# Substitutions in an antibody Fv against ribosomal silencing factor RsfS

The binder covers a surface of RsfS, from an Oscillospiraceae bacterium, made of β-strands, nearby loops and a helical stretch near the C-terminus. Aromatic and aliphatic side chains lie there among several acidic ones.

Target sequence: MQTGAEERPEPLTGADPGTLANAIAHFLDGKKARDIRIINMKNKTDICDYMVLATGTSSTHVQTLGGEVEYQMSRRCVEPLHVEGRDNRNWLVLDYAHVLVHVFTKDTREFYNLEKLYAD

Starting Fv: VH: QVQLQQSGPRLVRPSQTLSLTCAISGDSITTPGATWSWIRQSPSRGLEWLGRTYYDKEWYNDYAVSVKSRITVNPDTSRNQFTLQLNSVTPEDTALYYCARAEGLQGSPPLYYFDYWGQGTLVTVSS VL: QSALTQPASVSGSPGQSITISCTGTSSDGRRYSSINWYQQHPDKAPKVLLYEVSKRPSGVSSRFSGSKSGNTASLTISGLQAEDQADYHCSSLHLFTRTVFGGGTKLTVL

In silico complex, binder last:
């Protein structure tokens, strides 16, 4: 363990997907993401167990939110399998296996409307 | 009726830029919920999506990782068309190139399936 | 190598039913949300047959049906006809964002 530095938090390695989704939502909230929503994907698709959706107020805020999730998860020994959309700045997808994290600008969230596909 | 008409050179030398145009009739390139893609087909790789452009209050692009450093897809609203520019081509870029529209059904995401395709342009990259 | 695996070829006789599979690879097989199917005759652009696994656009024969079980989607063609001889492609979205195609299946009608 480091000395004189911030102590590392408990690992999330092997955490159930619901615990992971809630942790990610908490990290997004800590950086003032808007309209954070966790969607239970069980019984709707095999792609993941949960999606965590969040809105950034600008392209810069979207990047900050994604970076915060990666940072906090890395401190807890969990790295994403894939990251999509770093160049777009309006939609970022972080793939944590059974949890997919989507960070959008408001307009892009409305355009793709993933919630409508899975809302019920 | 939506039609996509392709044009552009069919022979390109290695290291040059491949440039193709897709003209749209029966629809607008700014139609809400529509995206405009380039897809290519070769015996070795089958169908391969290359990238898209679309309008939602402003213009956006998405590109396949395999070509991202070399590709540009440009819309032209005044001519109702979009172009593919692929730089630094090699013989492995020899393929049949299609443009295509994808539109969501009844407010669904616009990424579902390609409902209209251009006629295809076989581009050979050779000395 | 395509992330969606299809058999390279399938054959059947007129009147039979045949099935073409489309399987996500084990390394990335759970990243594909919905499956679409395209038919492509020689020298023609692909034409959508099915979307969202099993839905048919207007004008597509009910002889074409689709299903999905686990990581494998299937296209079934019943009452096989000579004009069904074509290439068949599946496609999906990787992480809801990027289009991916299967390697394609050549159907021969005997």
């Amino acid at each position: 363990m480091q000395t004189g530095a911030e102590e590392r938090p408990e690992p999330l390695t092997g955490a159930d997907p619901g615990t992971l989704a809630n942790a990610i939502a908490h990290f997004l909230d800590g950086k003032k993401a808007r309209d954070i929503r966790i969607i239970n994907m069980k019984n709707k698709t095999d792609i993941c167990d949960y999606m965590v959706l969040a809105t950034g107020t600008s392209s810069t805020h979207v990047q900050t939110l994604g970076g915060e999730v990666e940072y906090q998860m890395s401190r807890r020994c969990v790295e994403p399998l894939h990251v999509e959309g770093r160049d777009n700045r309006n939609w970022l997808v972080l793939d944590y296996a059974h949890v997919l994290v989507h960070v959008f600008t408001k307009d892009t969230r409305e355009f793709y409307n993933l919630e409508k596909l899975y809302a019920d | 009726q939506v039609q996509l008409q392709q044009s552009g050179p069919r022979l390109v030398r290695p290291s040059q830029t491949l440039s193709l145009t897709c003209a749209i009739s029966g629809d607008s390139i700014t139609t809400p919920g529509a995206t405009w893609s380039w897809i290519r087909q070769s015996p070795s790789r089958g169908l391969e999506w290359l990238g898209r452009t679309y309008y939602d209050k402003e213009w956006y692009n998405d590109y396949a990782v395999s070509v991202k450093s070399r590709i540009t897809v440009n819309p032209d609203t005044s001519r109702n068309q979009f172009t593919l520019q692929l730089n630094s081509v090699t013989p492995e870029d020899t393929a049949l190139y299609y443009c295509a529209r994808a539109e969501g059904l009844q407010g669904s995401p616009p990424l579902y399936y390609f409902d209209y395709w251009g006629q295809g342009t076989l581009v050979t990259v050779s000395s | 190598q395509s992330a969606l695996t299809q058999p390279a070829s399938v054959s059947g006789s007129p009147g039979q039913s045949i099935t073409i599979s489309c399987t996500g690879t084990s390394s990335d097989g759970r990243r594909y949300s919905s499956i679409n199917w395209y038919q492509q005759h020689p020298d023609k652009a692909p034409k959508v047959l099915l979307y969202e696994v099993s839905k048919r656009p207007s004008g597509v024969s009910s002889r074409f049906s689709g299903s999905k079980s686990g990581n494998t989607a299937s296209l079934t063609i019943s009452g096989l006809q000579a004009e069904d001889q074509a290439d068949y492609h599946c496609s999906s979205l990787h992480l809801f964002t990027r289009t991916v195609f299967g390697g394609g299946t050549k159907l021969t009608v005997l």

Every structure and effect described here comes from computational prediction, not measurement. Each mutant is compared with the template, the best design up to that point. Binder residues are marked VH or VL, and numbering runs sequentially along each chain.

## 1. VH D56N

VH D56, in CDR-H2, rests against target F111. With asparagine here, the mutant ranks higher and becomes the template.

VH N56 keeps that contact and adds a hydrogen bond to the backbone of target D107, while VL L95 loses contact with target H82. The amide probably helps because it can donate a hydrogen bond and removes a negative charge beside an acidic residue.

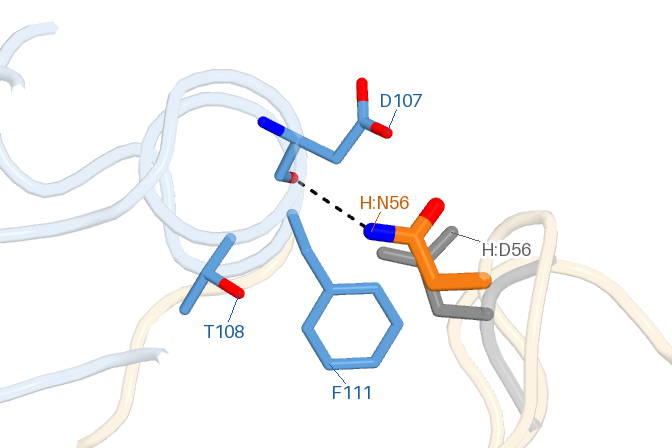
VH D56N, with the old side chain in gray, the new one in orange and target D107, T108 and F111 in blue. Here and below, any dashes link polar atoms that lie close in one sampled model; only those that persist from model to model count as bonds in the text.

## 2. VH G107D

VH G107, in CDR-H3, only grazes target N113. Aspartate leaves predicted binding about the same, so the template keeps glycine.

The new side chain makes only marginal contact with target K116. It forms no salt bridge, which may be why the added charge brings nothing.

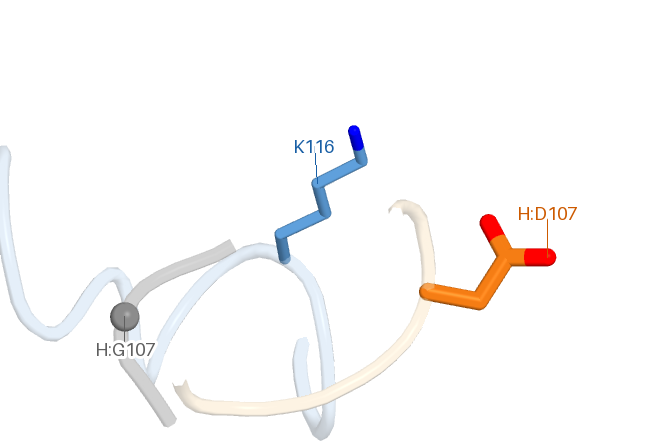
VH G107D near target K116, with the old binder laid onto the new pose.

## 3. VL R98P

Proline replaces VL R98, a CDR-L3 residue that forms a salt bridge with target E84. Predicted binding is far weaker, and the substitution is dropped.

The complex cannot be modelled with confidence, so there are no reliable new contacts to read. Proline cannot pair with the acidic strand residue and also restricts the loop's backbone; either could contribute to the loss.

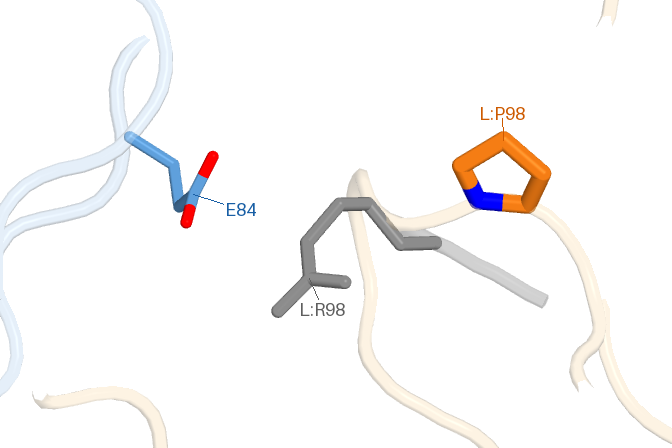
VL R98P and target E84.

## 4. VL D28L

VL D28, in CDR-L1, lightly brushes target H82. The leucine mutant ranks about level with the template and is not kept.

Leucine finds no lasting partner on the target. Nearby, VL H94 and VL L95 gain contact with target H82, and VL H94 hydrogen-bonds to target E84. The contacts do not explain why these additions bring no benefit.

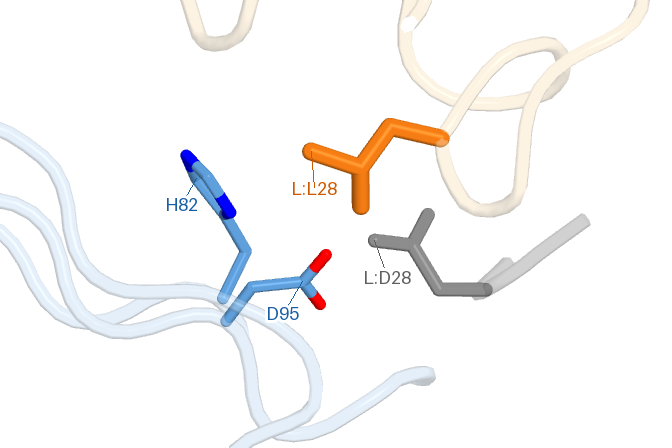
VL D28L with target H82 and D95, the old binder superimposed on the new pose.

## 5. VH G33E and VH P109Y

VH G33 in CDR-H1 just reaches target F111, while VH P109 in CDR-H3 skims target Y112 and L114. With glutamate and tyrosine in their respective places, predicted binding is stronger, and both substitutions enter the template.

VH Y109 lies against target Y112, L114 and L117, whereas VH E33 still hardly meets target F111. VL H94 also gains a hydrogen bond to target E84. An aromatic ring covering the hydrophobic helical patch is a plausible reason for the gain, but neither substitution is tested alone, so the credit stays with the pair.

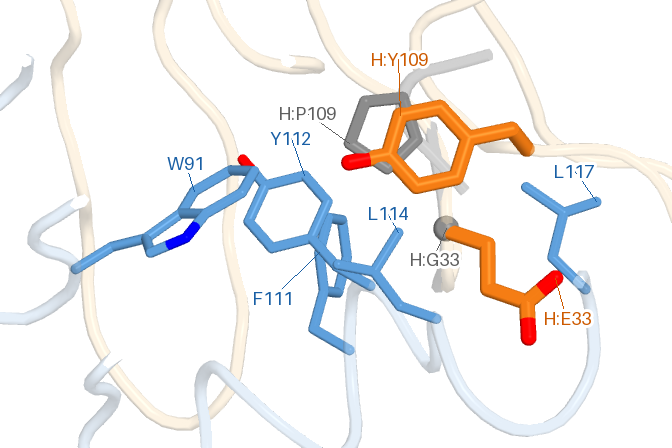
VH P109Y and VH G33E with target W91, F111, Y112, L114 and L117, the old binder laid onto the new pose.

## 6. VL R31Y

VL R31, in CDR-L1, contacts target D95 and A97, forms a salt bridge with the former and hydrogen-bonds to the backbone of target I47 and A97. The tyrosine mutant ranks far lower, so arginine stays.

VL Y31 touches and hydrogen-bonds to target D95 but makes neither backbone bond. VL R30 takes over the salt bridge and VL S33 meets target I47, while VH P110, VH L111 and VL R98 lose packing contacts. Since a replacement salt bridge does not rescue the mutant, arginine's reach to the target backbone probably matters beyond its charge.

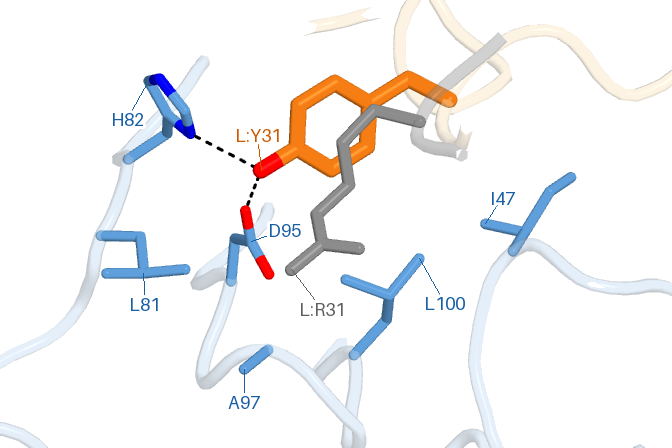
VL R31Y among target I47, L81, H82, D95, A97 and L100.

## 7. VH Y112V

VH Y112, in CDR-H3, has only glancing contact with target L117 and Y118. Changing it to valine weakens predicted binding, and the template is unchanged.

Valine makes no stable contact with the target. So little is lost directly that the contacts hardly explain the result; the ring may support the shape of CDR-H3.

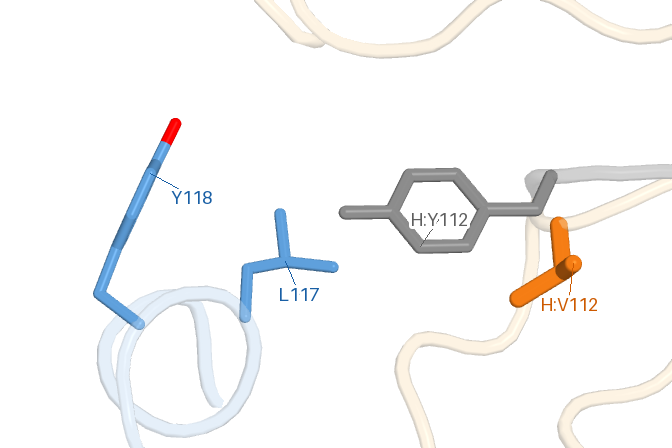
VH Y112V beside target L117 and Y118.

## 8. VH P110A

VH P110, also in CDR-H3, sits against target F111 and Y112. The alanine mutant ranks higher and is carried forward.

VH A110 touches target L114 and forms a backbone-to-backbone hydrogen bond with target Y112. Its surroundings shift too: VH R52 hydrogen-bonds to target Y112, VH Q106 meets target L117, and VH G107 makes a backbone hydrogen bond with target N113. In exchange, VH Y54 loses its packing against target Y112, and VH Y109 leaves target L114 and L117.

Unlike proline, alanine has a backbone NH and allows more conformations. This likely lets the loop settle along the target's main chain.

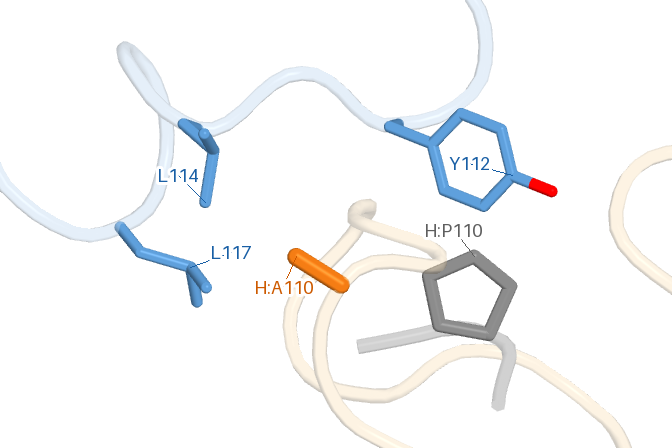
VH P110A with target Y112, L114 and L117, the old binder overlaid on the new pose.

## 9. VH K57T

VH K57, in CDR-H2, lies against target D107 and forms salt bridges with it and with target E110. Threonine makes no clear difference to the ranking, and lysine is retained.

VH T57 hydrogen-bonds to target D107. Both salt bridges disappear, as does the one between VL R31 and target D95. These charge pairs may contribute little, or the new hydrogen bond may compensate.

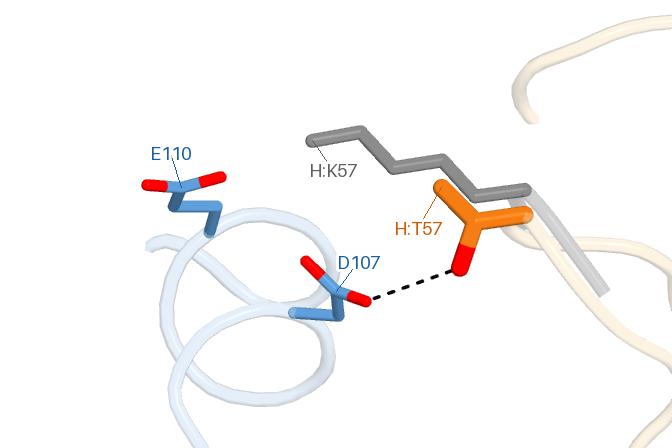
VH K57T with target D107 and E110.

## 10. VH T35V

VH T35, in CDR-H1, contacts the ring of target F111. Predicted binding holds steady with valine, which is not adopted.

Valine makes the same contact, and VL R30 gains a hydrogen bond to target H98. Threonine and valine have similar branched shapes, suggesting that the hydroxyl matters little here.

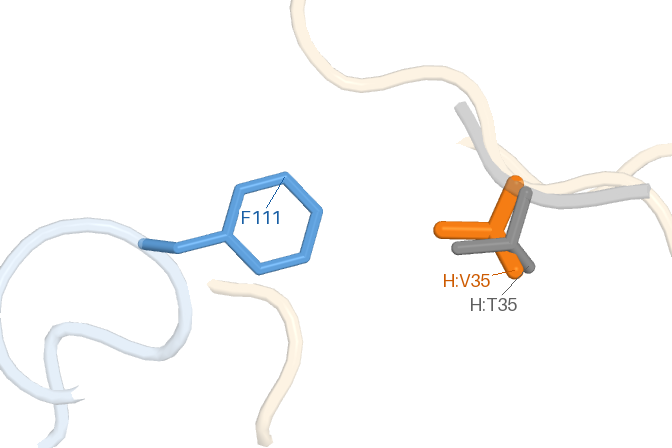
VH T35V next to target F111.

## 11. VH L105Y and VL S33T

VH L105 in CDR-H3 is barely within reach of target L117, as VL S33 in CDR-L1 is of target I47. The mutant with tyrosine and threonine at these sites ranks about the same, and neither substitution is kept.

VH Y105 remains peripheral, while VL T33 fits against target I47. That added contact may be too small to matter, although opposing effects of the two changes cannot be excluded.

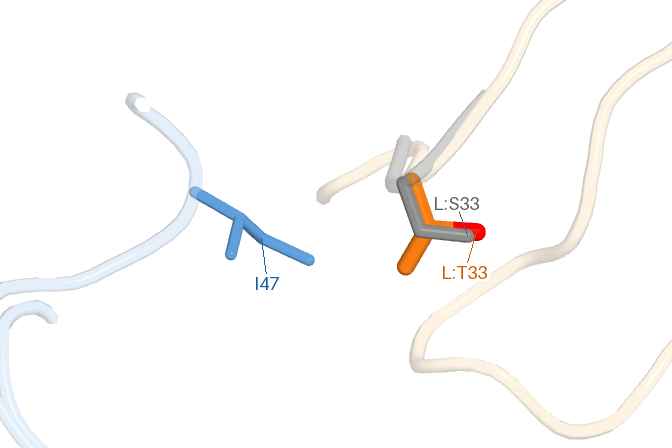
VL S33T beside target I47.

## 12. VL H94K

VL H94, in CDR-L3, touches target H82 and E84 and hydrogen-bonds to the latter. With lysine, predicted binding is essentially unchanged, so histidine remains.

VL K94 contacts only target E84, without a salt bridge. A positive charge near this acid may offset the lost interactions.

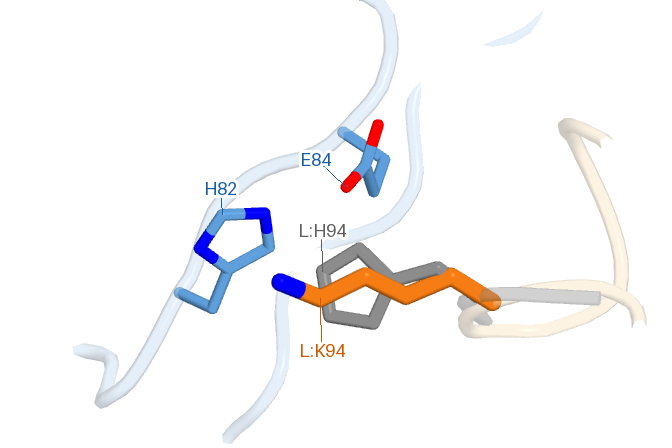
VL H94K with target H82 and E84.

## 13. VH Q106W

VH Q106, in CDR-H3, leans on target L117. The tryptophan mutant ranks alongside the template and is set aside.

The larger side chain touches the same leucine and gains no other partner, so its extra surface apparently goes unused.

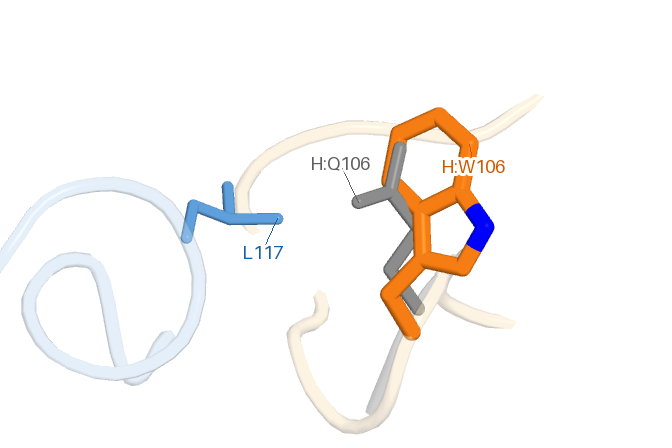
VH Q106W near target L117.

## 14. VH Y109F

In the current template, VH Y109 lies against target F111 and Y112 and shares a main-chain hydrogen bond with the latter. Phenylalanine strengthens predicted binding, and this mutant becomes the template.

VH F109 preserves all those contacts. Elsewhere, framework residue VH D62 gains a hydrogen bond to target Y112, and VL F96 loses contact with target H102. Removing the hydroxyl may lower the cost of burying the ring or let neighbouring polar groups pair better, but the contacts do not settle the cause.

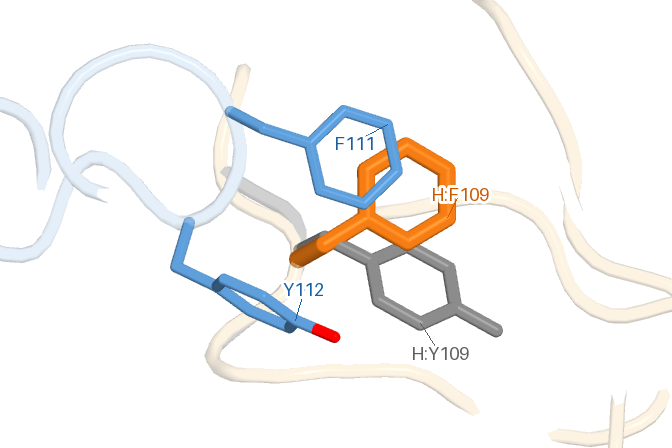
VH Y109F with target F111 and Y112.

## 15. VH L111M

VH L111, in CDR-H3, rests on target L117. The ranking scarcely moves with methionine, and leucine stays.

Methionine keeps the same contact, suggesting that either medium-sized hydrophobic side chain serves here.

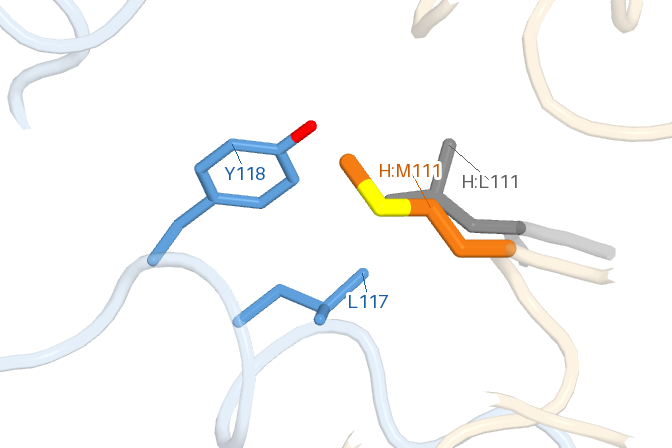
VH L111M beside target L117 and Y118.

## The final design and what the predictions favor

The best design is mutant 14, which ranks far higher than the start. It carries G33E, D56N, P109F and P110A, all in VH.

Final Fv: VH: QVQLQQSGPRLVRPSQTLSLTCAISGDSITTPEATWSWIRQSPSRGLEWLGRTYYNKEWYNDYAVSVKSRITVNPDTSRNQFTLQLNSVTPEDTALYYCARAEGLQGSFALYYFDYWGQGTLVTVSS VL: QSALTQPASVSGSPGQSITISCTGTSSDGRRYSSINWYQQHPDKAPKVLLYEVSKRPSGVSSRFSGSKSGNTASLTISGLQAEDQADYHCSSLHLFTRTVFGGGTKLTVL

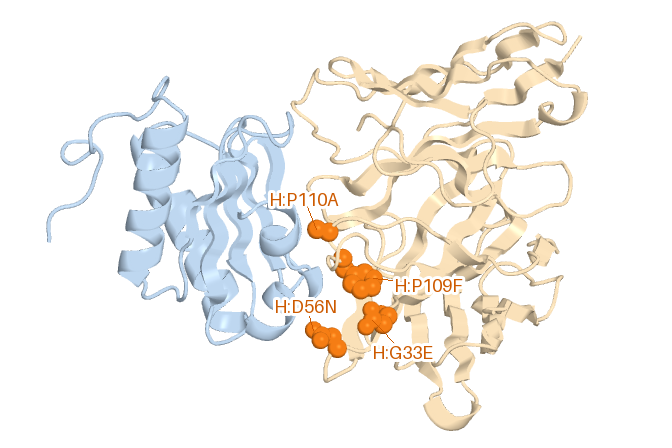
The final complex, with the target in pale blue, the binder in pale orange and side chains that differ from the start as orange spheres.

On the helical patch around target F111, Y112, L114 and L117, the predictions favor a CDR-H3 that combines hydrophobic contact with backbone hydrogen bonds. That means phenylalanine over tyrosine at VH 109, alanine over proline at VH 110, and leucine or methionine at VH 111. Beside target D107, a neutral amide at VH 56 is preferred to an acid.

Across the strands and loops, they favor arginine at VL 98, paired with target E84, and at VL 31, reaching the backbone of target I47 and A97. VL L95 and VL F96 cover hydrophobic surface that includes target M51, W91, V93 and L100, although no mutant tests them.

The changes to avoid are proline at VL 98, tyrosine at VL 31 and valine in place of the ring at VH 112. Extra bulk at VH 106, or new charge at VH 107 or VL 94, reaches no firm new partner and brings no predicted gain.